The binder, an antibody Fv, covered a largely helical surface of a LysR family transcriptional regulator from Arcobacteraceae, together with a short loop between helices. The target sequence may represent a single domain of that protein.

Target: MDSNLLKVFVEVANEKSISKGALNLGFAQSNVTSRIQQLEKSLGVSLFHRVPKGVILTTEGEKLYSYAVKIVKKLNLQIMKCKI

Starting heavy chain (HC) and light chain (LC): VH: DVQLQESGPSLVKPSQTLSLTCSVTGDYVFLRAWSWIRKFPGNRLEYMGFVNLEGDTYYNPSLKSRISITRDTSKNQYYLDLNSVTTEDTATYYCANGASYYWGQGTLVTVSA VL: DIVLTQSPATLSVTPGNSVSLSCRASQSVGDLLHWYQQKSHESPRLLIKYADELMSGIPSRFSGSGSGTDFTLSINSVETEDFGMYFCQQLYSDNETFGGGTKLEIK

Co-folded model of the target and the binder:
Amino acid sequence: MDSNLLKVFVEVANEKSISKGALNLGFAQSNVTSRIQQLEKSLGVSLFHRVPKGVILTTEGEKLYSYAVKIVKKLNLQIMKCKI
Amino acid sequence: DVQLQESGPSLVKPSQTLSLTCSVTGDYVFLRAWSWIRKFPGNRLEYMGFVNLEGDTYYNPSLKSRISITRDTSKNQYYLDLNSVTTEDTATYYCANGASYYWGQGTLVTVSA
Amino acid sequence: DIVLTQSPATLSVTPGNSVSLSCRASQSVGDLLHWYQQKSHESPRLLIKYADELMSGIPSRFSGSGSGTDFTLSINSVETEDFGMYFCQQLYSDNETFGGGTKLEIK
């Protein structure tokens, strides 16, 4: 599982929108869609429901979100400490 | 709370390179896209470009061969270099996150002989 | 480039009255449009993100509407602190652009 997939997931979840998440990440919307699909395939679950104005988390998505936020935060701390 | 702060020289001579730093607190440079925007005398705003979470860049075509945006994720900073400046590059320079929710205070850079 | 045309260029209003500011895009930008207030010697202050989402800490007398090419910023019962410049920004294309601004001034 690529750590960038979790960053993409968190950003889309926070914005409740693939297109707005893509803006925050600096990716094309199709790139973000593909990365979300890749993550869902690797986990064997759907993470988002489509709604009129974007997306909302599924039950499985909410569970992953609580872990994903912690993982992404921890990686940031390690990057800030690591000077190579 | 997310805060962005520009730093660098306030005076640059024509033909030199303008170099600015944006320091980010309350968020992480490696997580998102980060942009540079400038405001000319007379209140015209110009989007300059961004660097994304993977380090890839987009540049405004009007600046294409003169601009470079880079980052140092370990320092939580990103940078603007604008080569071969003229007096027409005199502006207030802002850093902002990629979706432009948060802006720095801005720094006035004057290009003059 | 996507051109954003703001009108009017200057809007004079008596405090207490309501106003609407227009931003028109040369092609559809969906809802990827922001509204800013900028006072002299300050950085832009984001009022409305994505056409109609009021930012936290912005008074509820501000609202945004529109999609596609036609967007409106509304200020109900203008207060003296509302005078200044207002800009729109499109984020639909990577080559983001800003409107020329509307100056809101006291009548």

Numbering is sequential along each chain, and residues not marked HC or LC belong to the target. Nothing was measured in a laboratory; the structures and the effects of all changes were predicted by computation.

In the starting model, the first HC loop lay against Lys7, Glu11, Asn24 and the helix carrying Asn76 and Met80. The second covered Leu25, Gly26 and Phe27 and reached Arg35, and the third met Glu15. The LC gathered around Lys20 and Leu23.

The HC R32K variant's affinity was estimated to be close to that of the running best, the starting design, which was retained. Lysine preserved the positive charge and the salt bridge that arginine had made with Glu11. Elsewhere, gains at Leu25 and Lys83 accompanied the loss of a Met80 contact and of the bridge from LC Asp31 to Lys20.

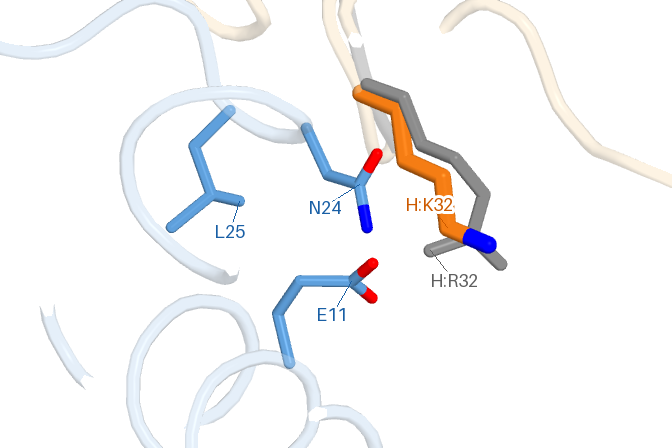
HC R32K is shown with Glu11, Asn24 and Leu25, with the old side chain gray, the new one orange and target residues blue. In every panel, a dashed line is a polar contact in that particular model; some don't hold up in repeat predictions, and the text doesn't count them.

With HC E54L, the predicted interaction suffered severely. HC Glu54, in the second loop, had formed a salt bridge with Arg35, hydrogen-bonded to Asn4 and rested against Phe27. The variant could not be placed reliably on the target, plausibly because leucine offered nothing to pair with the charge of Arg35.

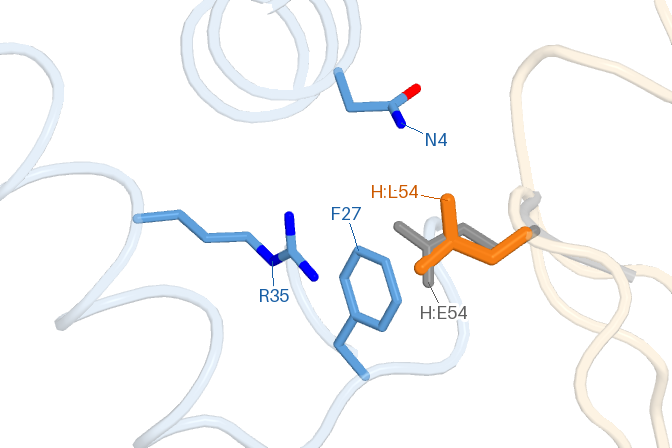
HC E54L is shown with Asn4, Phe27 and Arg35.

The HC A33N variant was predicted to lose affinity. Asparagine kept alanine's main-chain hydrogen bond with Asn24, added one to the Leu23 backbone and contacted Leu25 and Gly26. However, the main-chain bond between HC Leu53 and Leu25 disappeared, suggesting that the larger residue disturbed the close fit of the backbones.

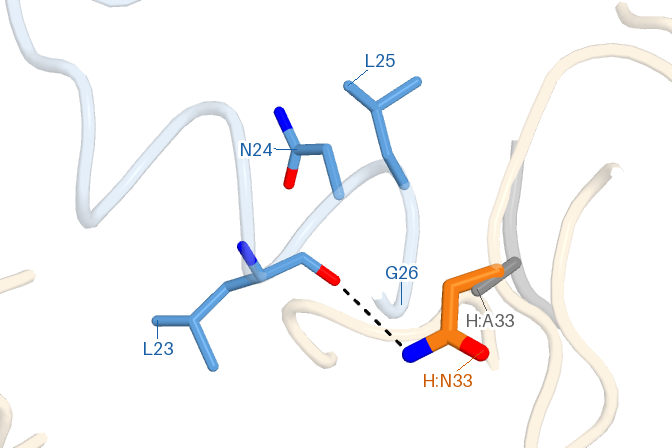
HC A33N is shown with Leu23, Asn24, Leu25 and Gly26.

With HC L53F and LC Y50S together, the binder was expected to bind less avidly. Phenylalanine retained leucine's contacts with Lys7, Leu25 and Phe27 and also reached Asn4 and Val8. Serine only grazed Lys20, whereas tyrosine had covered both Lys20 and Leu23, and the LC Asp31 salt bridge was lost. Neither change could be blamed individually.

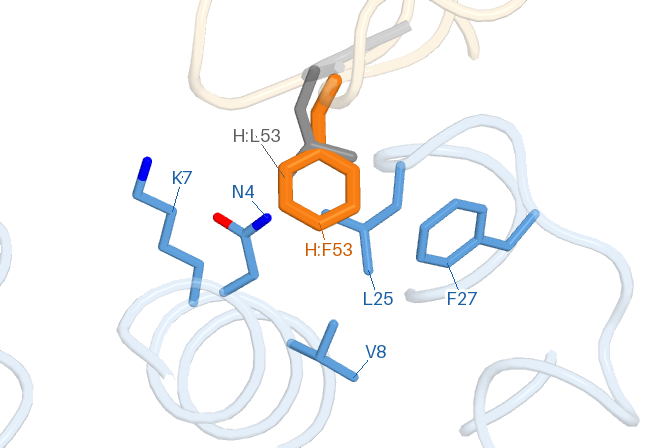
HC L53F is shown with Asn4, Lys7, Val8, Leu25 and Phe27.

The LC Y50Q variant's affinity was estimated to be far below that of the running best. No dependable complex emerged. Glutamine probably could not replace the broad ring that this second LC loop had laid against Leu23 and the aliphatic stem of Lys20.

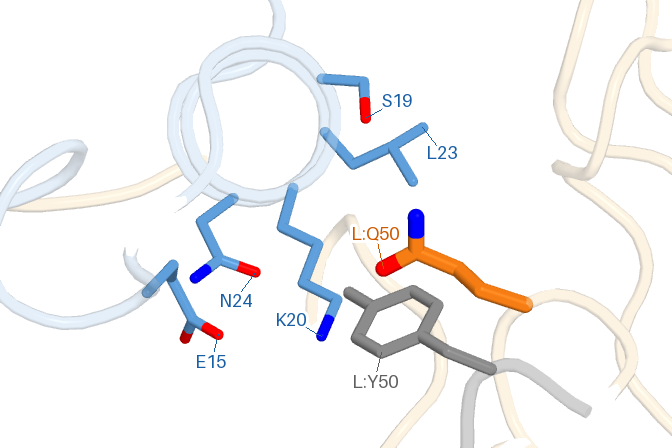
LC Y50Q is shown with Glu15, Ser19, Lys20, Leu23 and Asn24.

The modelled interaction was essentially unaffected by HC Y101S, which was not adopted. Tyrosine, in the third loop, had leaned on Glu15 and hydrogen-bonded to it; serine made no lasting contact, and HC Leu31 lost touch with Val72. The Glu15 contact therefore appeared dispensable.

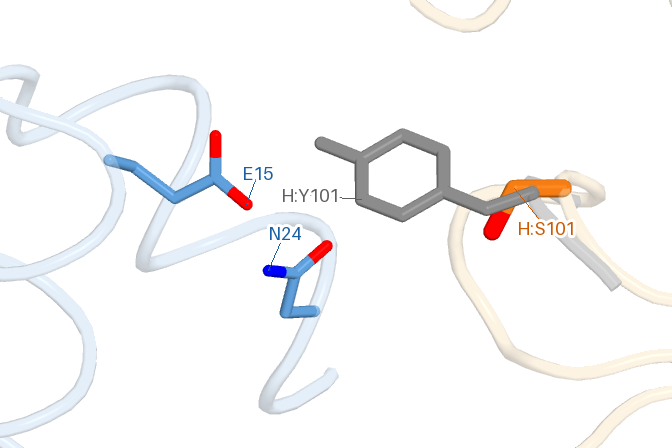
HC Y101S is shown with Glu15 and Asn24.

The HC A33L variant was predicted to lose much of its affinity. Alanine had allowed the main chain to bond with Asn24, but leucine yielded no credible binding geometry. Together with the asparagine result, this implied little room for a larger side chain, polar or not.

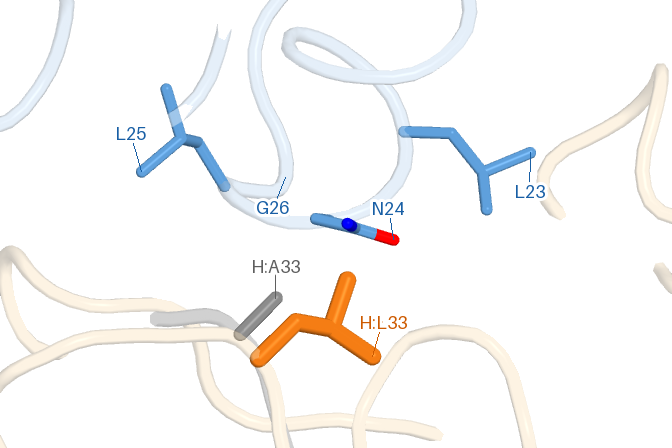
HC A33L is shown with Leu23, Asn24, Leu25 and Gly26.

With HC L53T, the binder was expected to bind more avidly, and this variant became the running best. Threonine kept leucine's contacts with Lys7, Leu25 and Phe27, including the main-chain bond to Leu25, and added hydrogen bonding to Lys7. HC Glu54 lost its bond to Asn4. A compact, hydroxyl-bearing residue seemed to suit this partly polar site.

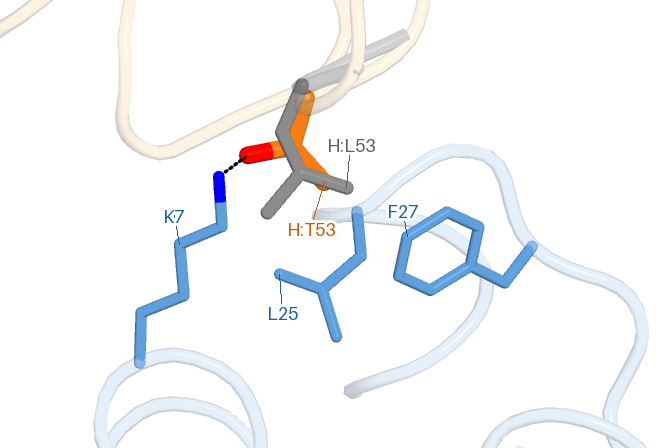
HC L53T is shown with Lys7, Leu25 and Phe27.

The LC Y50E variant's affinity was estimated to be much lower than that of the running best. Glutamate still touched Lys20 but formed no salt bridge with it and gave up tyrosine's contact with Leu23. HC contacts with Lys7 and Glu15 also diminished. Complementary charge was evidently no substitute for the ring.

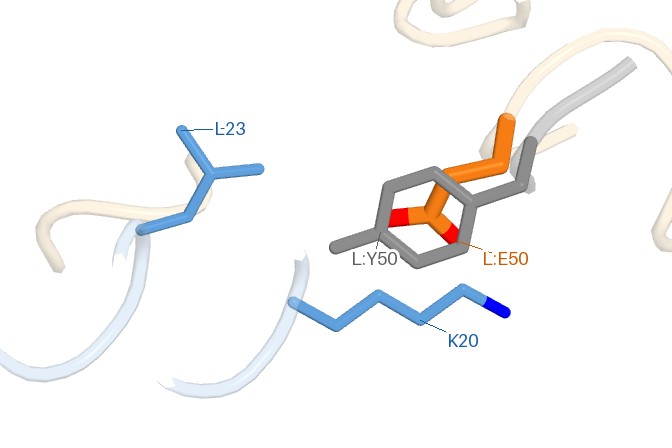
LC Y50E is shown with Lys20 and Leu23.

HC E54D left the predicted interaction about the same and was not carried forward. Like glutamate, aspartate contacted Phe27 and paired with Arg35, and it also formed a salt bridge with Lys7. Set beside the leucine result, this suggested that the negative charge mattered more than side-chain length.

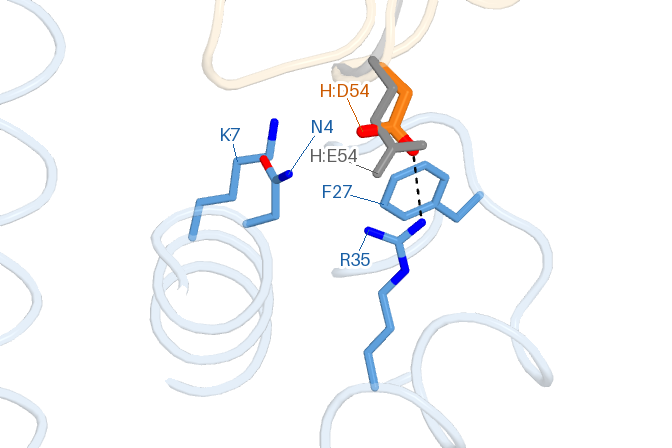
HC E54D is shown with Asn4, Lys7, Phe27 and Arg35.

The variant combining HC T53Y and LC L91Y was predicted to lose affinity sharply. HC Thr53 had fitted among Lys7, Leu25 and Phe27, and LC Leu91 had rested against Leu23. The new rings may have crowded either site, but the binder's position was too uncertain to tell.

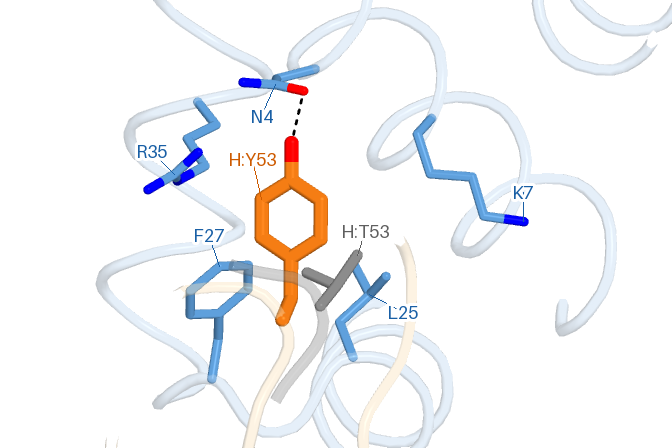
HC T53Y is shown with Asn4, Lys7, Leu25, Phe27 and Arg35.

With LC N95P, the binder was expected to bind much as before, and the running best stood. Neither asparagine nor proline at this position in the third LC loop engaged the target consistently, in keeping with the neutral result.

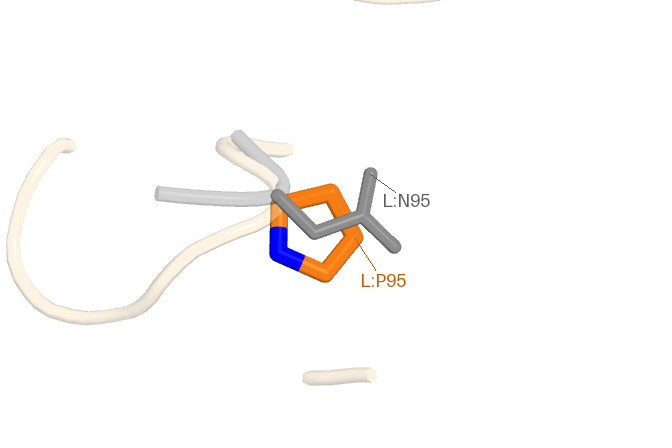
LC N95P is shown, with no target residue near enough to be drawn.

The affinity of the variant carrying HC E54W and LC Y50E was estimated to be far lower than that of the running best. No reliable complex was obtained. The changes removed both the acid facing Arg35 and the ring covering Lys20 and Leu23. Because LC Y50E had been very damaging alone, tryptophan's own effect remained unknown.

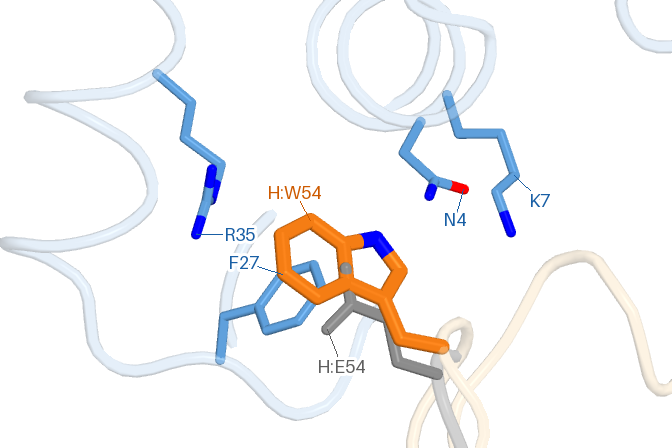
HC E54W is shown with Asn4, Lys7, Phe27 and Arg35.

The modelled interaction benefited from LC E96H, which joined HC L53T in the running best. Glutamate, in the third LC loop, had made no persistent contact, and histidine only brushed Leu23. So slight a contact did not explain the gain, although removing a charge near this hydrophobic residue may have helped.

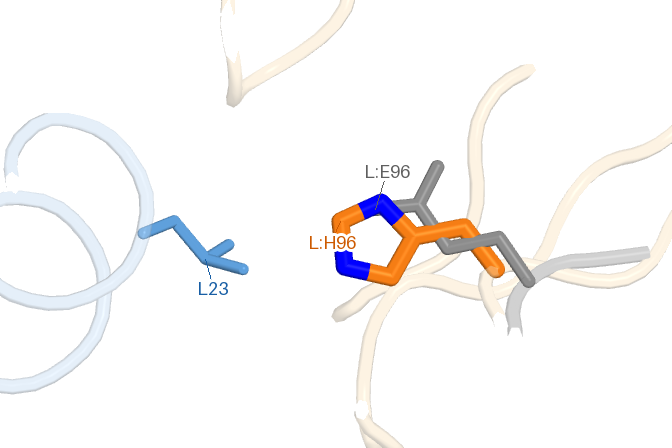
LC E96H is shown with Leu23.

The variant with HC F30R and HC R32N was predicted to gain affinity and became the running best. HC Phe30 had lain against Leu75 and Ile79; arginine kept the Ile79 contact and hydrogen-bonded to Asn76. HC Asn32 gave up the Glu11 salt bridge and merely skimmed Lys7, Glu11 and Asn24. Meanwhile, HC Tyr28 reached Leu77, the HC Leu31 backbone bonded to Lys7, and LC Asp31 paired with Lys20 again, while HC Thr53 lost its Lys7 bonds and Phe27 contact. The first HC loop may have settled more favorably, but the credit could not be divided between the changes.

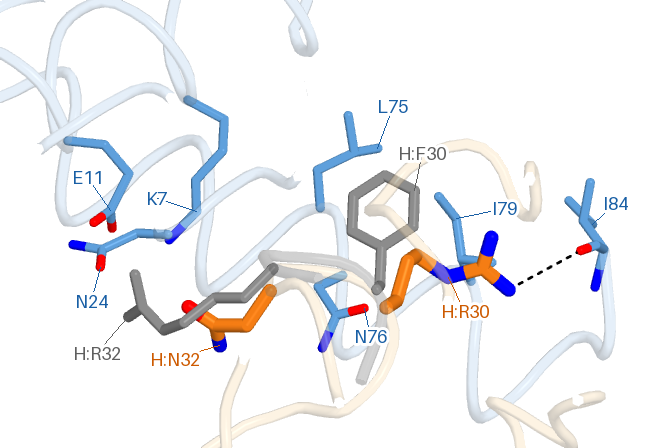
HC F30R and HC R32N are shown with Lys7, Glu11, Asn24, Leu75, Asn76 and Ile79.

With HC L31D and HC E54S, the binder was expected to bind less avidly. HC Asp31 still touched Lys7 and hydrogen-bonded to Asn76, but lacked leucine's Val72 contact and backbone bond to Lys7. HC Ser54 scarcely reached Phe27 or Arg35, forfeiting the salt bridge, and HC Tyr28 left Leu77. Either change could have contributed.

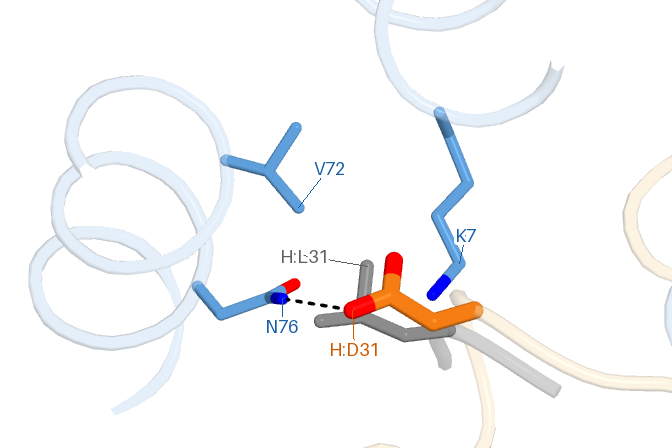
HC L31D is shown with Lys7, Val72 and Asn76.

The best design overall carried HC F30R, HC R32N, HC L53T and LC E96H. Its interface was modelled with confidence, and its predicted binding was far stronger than that of the starting design.

Final sequences: VH: DVQLQESGPSLVKPSQTLSLTCSVTGDYVRLNAWSWIRKFPGNRLEYMGFVNTEGDTYYNPSLKSRISITRDTSKNQYYLDLNSVTTEDTATYYCANGASYYWGQGTLVTVSA VL: DIVLTQSPATLSVTPGNSVSLSCRASQSVGDLLHWYQQKSHESPRLLIKYADELMSGIPSRFSGSGSGTDFTLSINSVETEDFGMYFCQQLYSDNHTFGGGTKLEIK

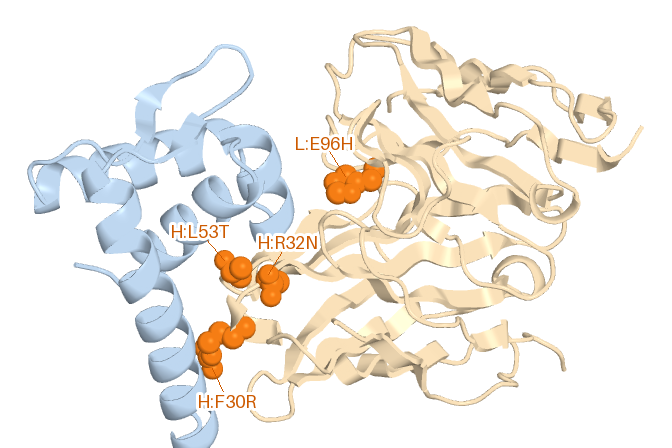
The whole final complex is shown with the target pale blue, the binder pale orange and side chains differing from the start as orange spheres.

Overall, the predictions favored a close backbone fit along Asn24 to Gly26, with a small alanine at HC position 33 and a compact threonine at HC position 53. They also favored an acid at HC position 54 facing Arg35, and tyrosine at LC position 50 covering Lys20 and Leu23. Histidine was preferred to glutamate at LC position 96, for unclear reasons. Arginine and asparagine at HC positions 30 and 32 were supported only as a pair, with HC Tyr28 and HC Leu31 completing the contact around Asn76. The Glu11 salt bridge and the Glu15 contact appeared expendable.

The predictions argued against enlarging HC Ala33, removing the charge at HC position 54, or exchanging LC Tyr50 for a non-aromatic polar residue. Aromatic residues at HC position 53 also fared poorly, though they were tried only alongside other changes.